# Reading mutations in a minibinder for a YdhG-like protein

The target is a YdhG-like domain-containing protein from Arcanobacterium, possibly a single domain of it. Its binding site combines strands bearing aromatic and aliphatic side chains with loops carrying several charges.

Target sequence: MRIGPACSFGKPITVQQFLRRLPHTIASDATELAHIFREVTGHEPIMWGPAIVGYGETKPGVKPDCLCDGLEVGFAVRPNRIFLYLRRYTSYYEEFATRLGNVHCGRTCISFASLADVDRAVLRELLAFAWHE

The binder is a helical miniprotein of 75 residues.

Starting sequence: SPYEIPLSEEGVRAFLERFKRFAEEAKKRGEAQEVYKWYFELYLSNLVRLDEVGDMELYDLARKLFREKARELFN

Backbone model:
Amino acid sequence: MRIGPACSFGKPITVQQFLRRLPHTIASDATELAHIFREVTGHEPIMWGPAIVGYGETKPGVKPDCLCDGLEVGFAVRPNRIFLYLRRYTSYYEEFATRLGNVHCGRTCISFASLADVDRAVLRELLAFAWHE
Amino acid sequence: SPYEIPLSEEGVRAFLERFKRFAEEAKKRGEAQEVYKWYFELYLSNLVRLDEVGDMELYDLARKLFREKARELFN
Repeated sequence: MRIGPACSFGKPITVQQFLRRLPHTIASDATELAHIFREVTGHEPIMWGPAIVGYGETKPGVKPDCLCDGLEVGFAVRPNRIFLYLRRYTSYYEEFATRLGNVHCGRTCISFASLADVDRAVLRELLAFAWHE
Repeated sequence: SPYEIPLSEEGVRAFLERFKRFAEEAKKRGEAQEVYKWYFELYLSNLVRLDEVGDMELYDLARKLFREKARELFN
């Protein structure tokens, strides 16, 4: 679906509908990750646009160091990579990131190719820290 | 992300003007909340792209322009 002057906005889909359309191996990781986020946050996920699974919502704010104005935490699924969206730039989570496993830390997001690359216990600690900050 | 924009100041500004028109039409249909969620996904995905190419000057400018547009459209 495209954004343009003449195009209508696409219909919202459920997270389950989104997960079903993913390739099987990525869908397995994304489904497990969605459960981990739900367990940590206590919130049900909703879709933000075509590819972000988000948890929680705040009003947009004007904080120079706040990355995620609308959702509290979430993740995006791209071909071959999953991106964690946490409230702050990745430097705020450096201590967790160094223990998380085979991940890439850009300025904006921590990302990984597979949940097999990720220490689940450290991931839960990171998400809890980001959720409660 | 299905909606990649050209990574330049002109590309960002042109995208935001097209998005404004899309958002105005969506408000007429009562879909403003869904448009905001799409906007947020596009904002984050393009910041990631700028991070990946390492153009941090454009990253900072794009972040500023996106946030200003969000305040205009959704505030």

All structures here are modelled, so every effect on binding is a prediction, not a measurement. The binder's second helix lies across target Trp48, Ile52, Phe83 and Tyr85, while its third reaches target Asp69 and Arg107. Each variant mutates the best design so far and is compared with it.

## V48K

Problem: Binder Val48, in helix 2, rests against target Phe83 and Thr108. Which binds more strongly, V48K or the starting design?

Solution: The starting design is predicted to, and it stays. The lysine still touches target Phe83 but sits near target Arg78, where like charges probably repel.

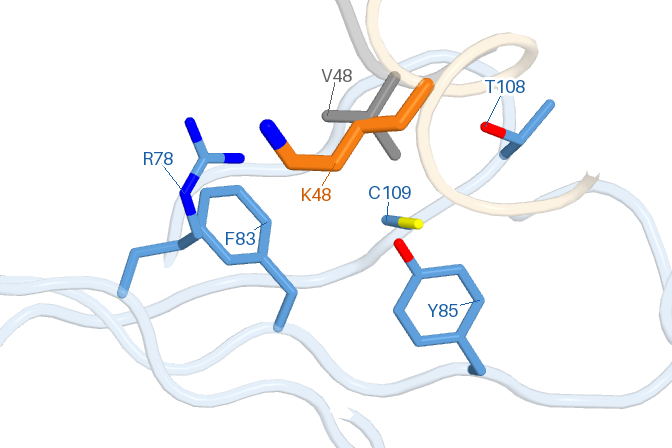
V48K beside target Arg78, Phe83 and Thr108, with the old side chain gray, the new one orange and target residues blue. Dashes in these pictures mark polar contacts in a single prediction; the text follows the consensus of the predictions, so the two can differ.

## K37M and R63I

Problem: Binder Lys37 touches target Trp48, and binder Arg63 hydrogen-bonds to target Tyr89 and the Cys66 backbone. Is binding tighter or looser after K37M and R63I?

Solution: Neither, in the model, so both are set aside. Methionine adds target Ile46, while isoleucine loses the hydrogen bonds. A gain may offset a loss.

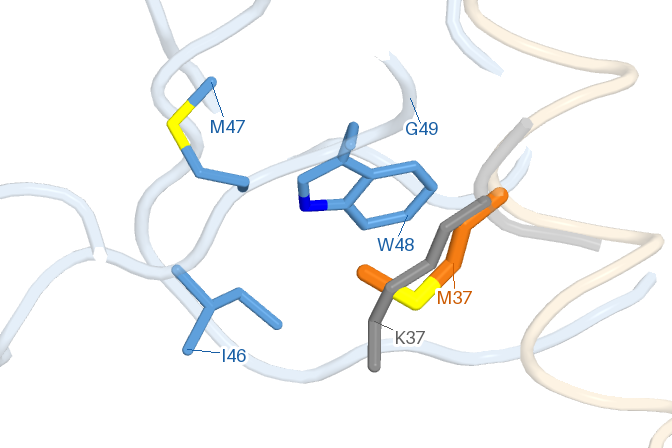
K37M with target Ile46 and Trp48.

## Y3M

Problem: Binder Tyr3, in a loop, grazes the target's first three residues. Does Y3M improve binding?

Solution: No, predicted binding is about the same, and tyrosine stays. Methionine settles against target Ile3 and Phe9, contacts that seem to add little.

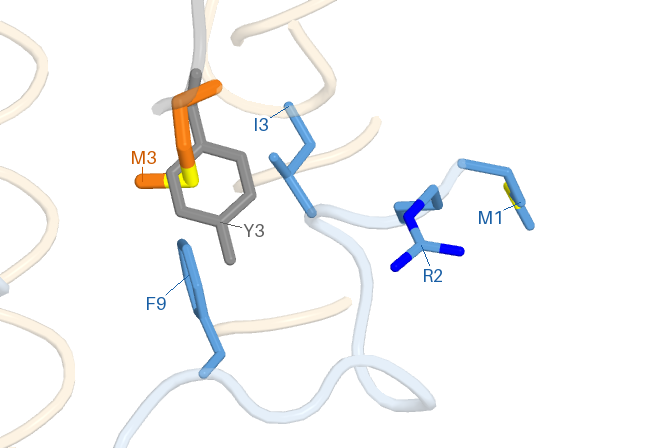
Y3M with target Met1, Arg2, Ile3 and Phe9.

## R29Q

Problem: Binder Arg29, in helix 1, has no lasting target contact. How does R29Q rank against the best design so far?

Solution: They look equivalent in the prediction, so arginine stays. Glutamine finds no steady partner either, which probably explains the tie.

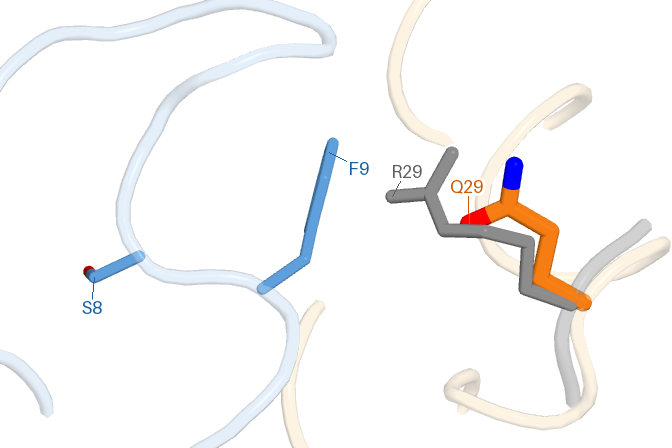
R29Q with target Ser8 and Phe9.

## Y36E and L44Q

Problem: In binder helix 2, Tyr36 touches target Trp48, Pro60 and Gly70, and Leu44 touches target Ile52 and Tyr85. Do Y36E and L44Q tighten or loosen binding?

Solution: Predicted binding loosens, and the pair is dropped. The binder shifts, with glutamate only brushing target Lys59. Glutamine meets target Ile52 and Leu71 and hydrogen-bonds to the Asp69 backbone. Polar groups probably suit this oily surface poorly, though either mutation could be responsible.

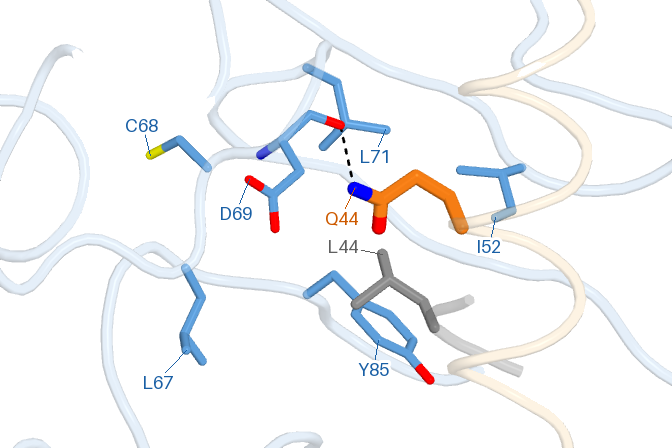
L44Q with target Ile52, Asp69, Leu71 and Tyr85.

## F40W

Problem: Binder Phe40, in helix 2, lies against target Trp48 and the loop from Cys68 to Leu71. Does the design bind better with F40W?

Solution: Yes, far better by prediction, and F40W is carried forward. Tryptophan keeps those partners except Leu71, while binder Tyr43 gains contact with target Cys68 and a hydrogen bond to the target's Leu67 backbone. The larger ring may help seat this loop.

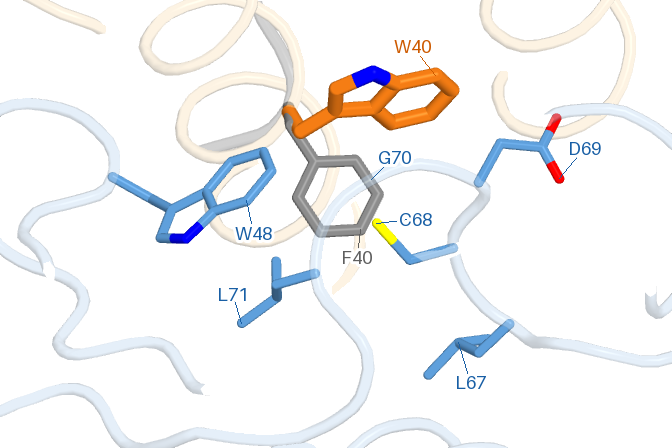
F40W with target Trp48 and Leu67 through Leu71.

## D60S

Problem: Binder Asp60, in helix 3, forms a salt bridge with target Arg107. Which binds more strongly, D60S or the best design so far?

Solution: The best design so far keeps its predicted lead. Serine makes no steady contact, so the missing charge pair is the likely cost.

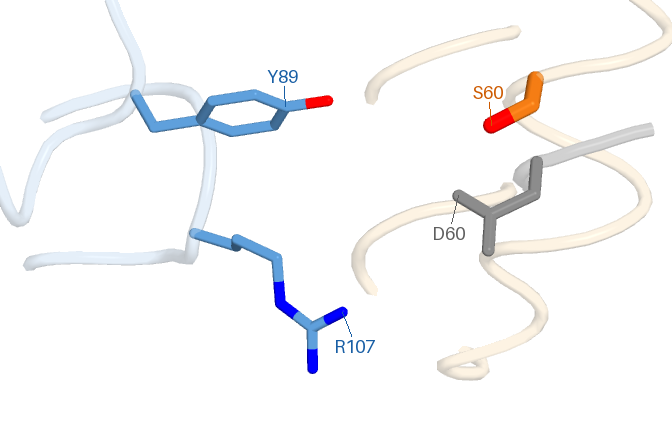
D60S with target Tyr89 and Arg107.

## F19Y and Y36E

Problem: Binder Phe19, in helix 1, touches target Ile3. Binder Tyr36 touches target Trp48 and hydrogen-bonds to target Glu57. Tighter or looser after F19Y and Y36E?

Solution: Much looser in the model, so neither is kept. The new tyrosine retains target Ile3, but glutamate has no stable partner. That points toward Y36E, although it is not tested alone.

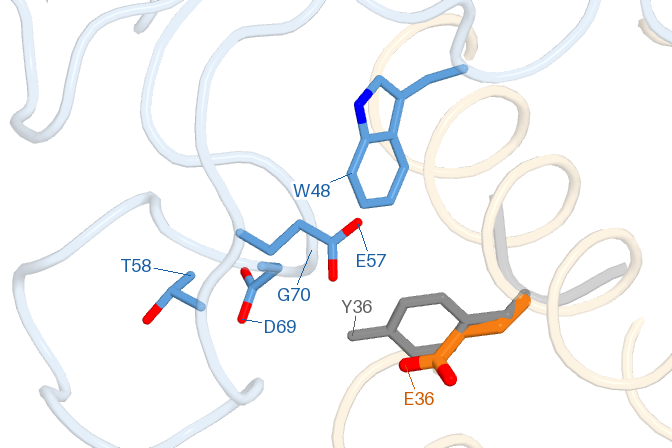
Y36E with target Trp48 and Glu57.

## F22E

Problem: Binder Phe22, in helix 1, leans on target Ile3 and Phe9. Is binding better with F22E?

Solution: No, it is computed to be about the same, and phenylalanine stays. Glutamate keeps only target Phe9, suggesting that this aromatic contact carries little weight.

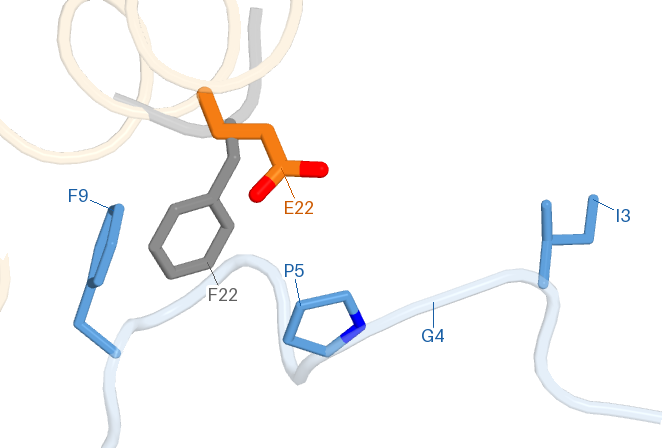
F22E with target Ile3 and Phe9.

## E41L

Problem: Binder Glu41, in helix 2, sits against target Trp48, Gly49, Pro50 and Ile52. How does E41L rank against the best design so far?

Solution: The variant is predicted to be far weaker and is dropped. It cannot be placed reliably on the target, so no contacts explain the result. A branched side chain may simply fit badly here.

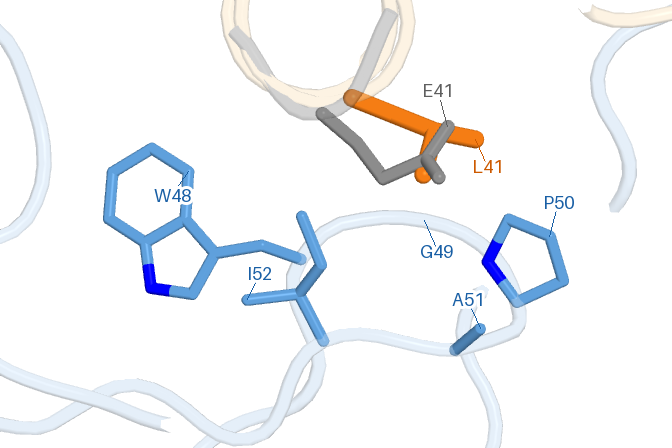
E41L with target Trp48, Gly49, Pro50 and Ile52.

## W38F and W40K

Problem: Binder Trp38 touches target Phe9, Gly49 and Pro50, while binder Trp40 touches target Trp48 and Cys68 through Gly70. Is binding tighter or looser with W38F and W40K?

Solution: Far looser, by prediction, and both tryptophans stay. Phenylalanine keeps only target Phe9, and lysine only target Trp48. Lost packing at either position could account for the decline.

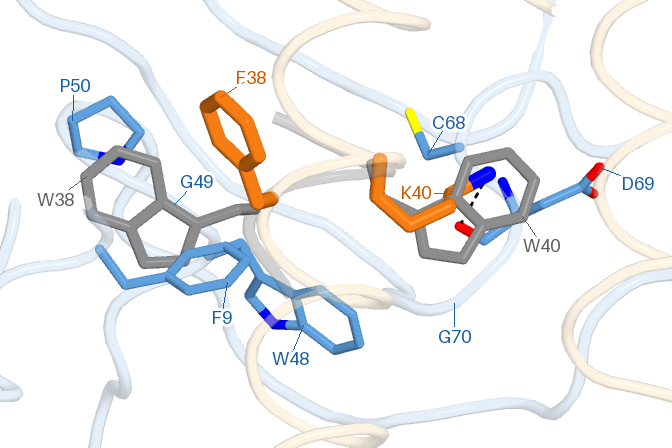
W38F and W40K with target Phe9, Trp48, Pro50 and Asp69.

## L44V

Problem: Binder Leu44 nestles among target Ile52, Cys68 and Tyr85. Does L44V improve binding?

Solution: No, modelled binding is far worse, and leucine stays. Valine reaches only target Tyr85. It is hydrophobic too, but probably too short to fill the space, and it is less favorable in helices.

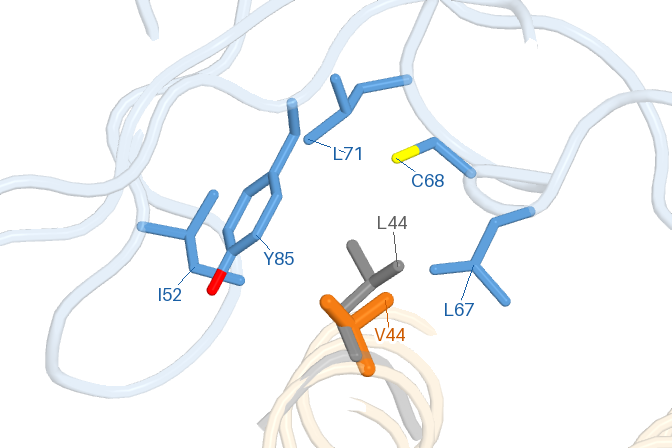
L44V with target Ile52, Cys68 and Tyr85.

## K37R and E41G

Problem: Binder Lys37 touches target Trp48, and binder Glu41 meets target Trp48 through Pro50, plus Ile52. Which binds more strongly, the variant with K37R and E41G or the best design so far?

Solution: The variant appears stronger in the model, and both mutations are carried forward. Arginine adds target Ile46, and its backbone hydrogen-bonds to that of target Gly49. Glycine makes only glancing contact, and the binder shifts. Removing a side chain may let the helix approach more closely, but this variant cannot separate the two effects.

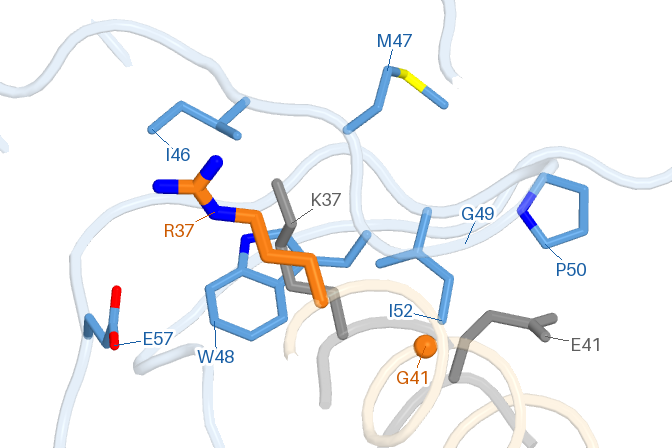
K37R and E41G with target Ile46, Trp48, Gly49 and Ile52.

## E31L

Problem: Binder Glu31, early in helix 2, has no steady target partner. Does E31L tighten or loosen binding?

Solution: Neither, according to the prediction, so glutamate stays. Leucine reaches target Gly10 while binder Arg18 loses target Phe9, apparently an unimportant trade.

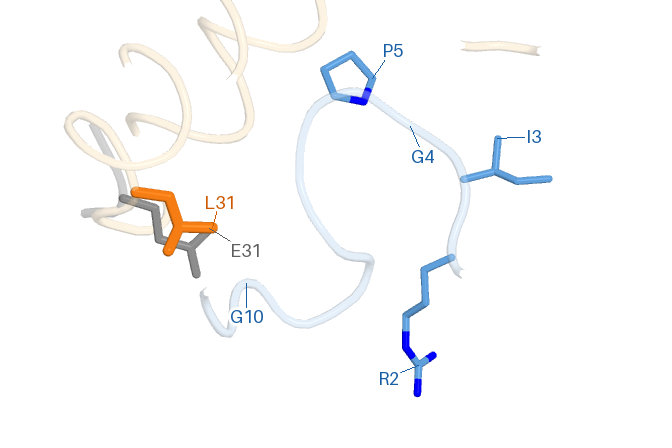
E31L with target Arg2 through Pro5, and Gly10.

## V48W

Problem: Binder Val48 now contacts target Phe83 and Tyr85. Does the design bind better with V48W?

Solution: No, it is expected to bind worse, and valine stays. Tryptophan touches only target Phe83, and binder Glu52 loses its salt bridge to target Arg78. Together with V48K, this suggests a spot suited to a compact nonpolar side chain.

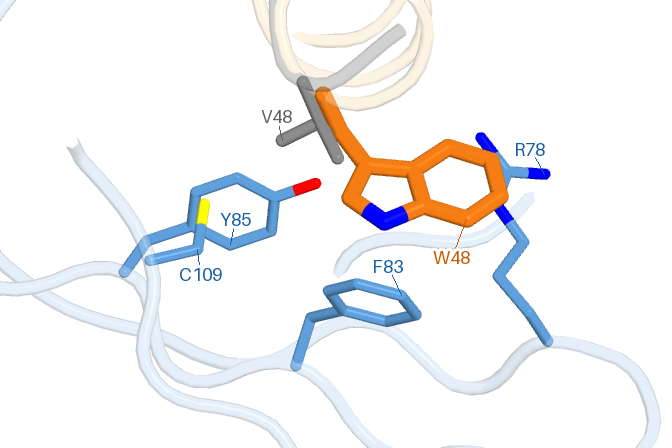
V48W with target Arg78, Phe83 and Tyr85.

## R37L

Problem: Binder Arg37 touches target Ile46 and Trp48 and shares a backbone hydrogen bond with target Gly49. How does R37L rank against the best design so far?

Solution: They are predicted to be equivalent, and arginine stays. Leucine preserves all three interactions, so packing and backbone position seem to matter more here than charge.

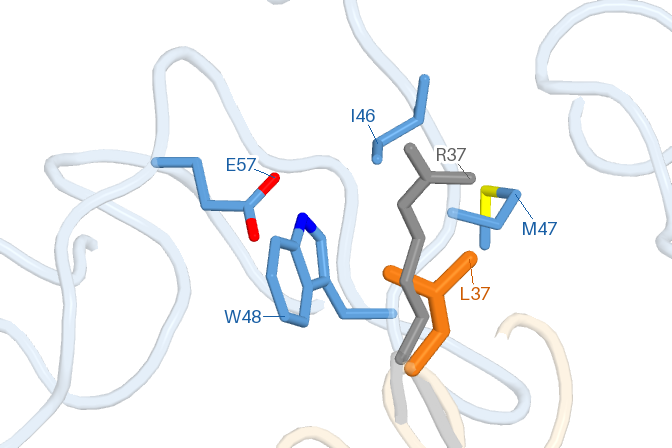
R37L with target Ile46, Trp48 and Glu57.

## W40A

Problem: Binder Trp40 now lies against target Trp48, Pro60, Asp69 and Gly70. Tighter or looser after W40A?

Solution: Tighter in the model, and W40A is carried forward. Alanine keeps only target Trp48, but the binder repositions. Its Gln33 hydrogen-bonds to target Glu57, and its Tyr36 gains target Pro60 and a hydrogen bond to the target's Gly70 backbone. Tryptophan helps before K37R and E41G arrive, so the preferred size at position 40 may depend on its neighbors.

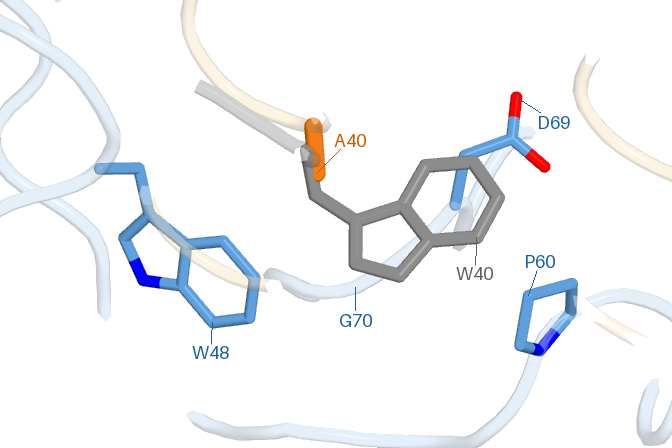
W40A with target Trp48, Pro60, Asp69 and Gly70.

## R29Y and Y59S

Problem: Binder Arg29 skims target Arg2. Binder Tyr59, in helix 3, rests on target Arg107 and hydrogen-bonds to target Thr108. Is binding better with R29Y and Y59S?

Solution: No, predicted binding is about the same, and neither is kept. The binder shifts, the new tyrosine meets target Arg2, Gly4 and Pro5, and serine hydrogen-bonds to target Arg107. Gains and losses may cancel.

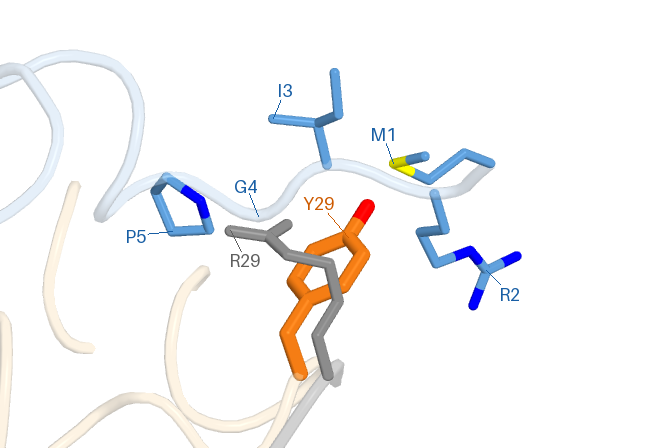
R29Y with target Arg2, Gly4 and Pro5.

## What this target wants from a binder

The best design overall differs from the start by K37R, F40A and E41G. It is predicted to bind far better, with a confidently modelled interface.

Final sequence: SPYEIPLSEEGVRAFLERFKRFAEEAKKRGEAQEVYRWYAGLYLSNLVRLDEVGDMELYDLARKLFREKARELFN

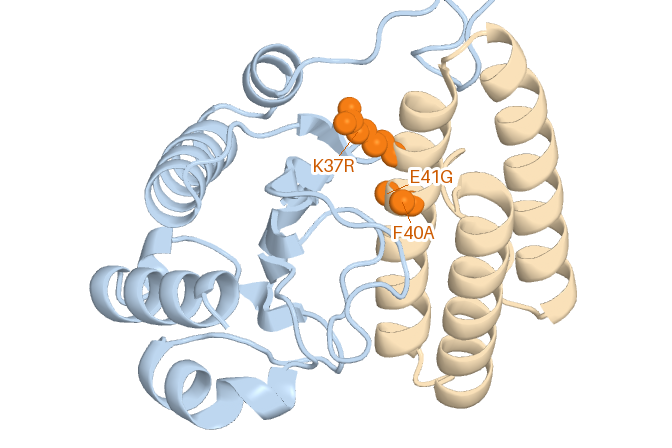
The final complex, with the target pale blue, the binder pale orange and side chains that differ from the start as orange spheres.

The predictions favor an interface carried by binder helix 2. They prefer leucine's reach at position 44, against target Ile52 and Tyr85, and compact valine at 48, against target Phe83. Binder Tyr36 and Trp38 look worth keeping, though that evidence comes from paired mutations. At position 37, arginine and leucine both cover target Ile46 and Trp48.

Near target Trp48, the favored combination has small residues, binder Ala40 and Gly41, although tryptophan at 40 does well alongside binder Lys37 and Glu41. Acidic binder residues face the target's arginines: Asp60 pairs with target Arg107 and, without a direct test, Glu52 with target Arg78.

The predictions disfavor leucine at binder position 41, shortening Leu44, lysine or tryptophan at 48, and removing the charge at 60. Extra contacts with the target's N-terminal segment appear to offer little.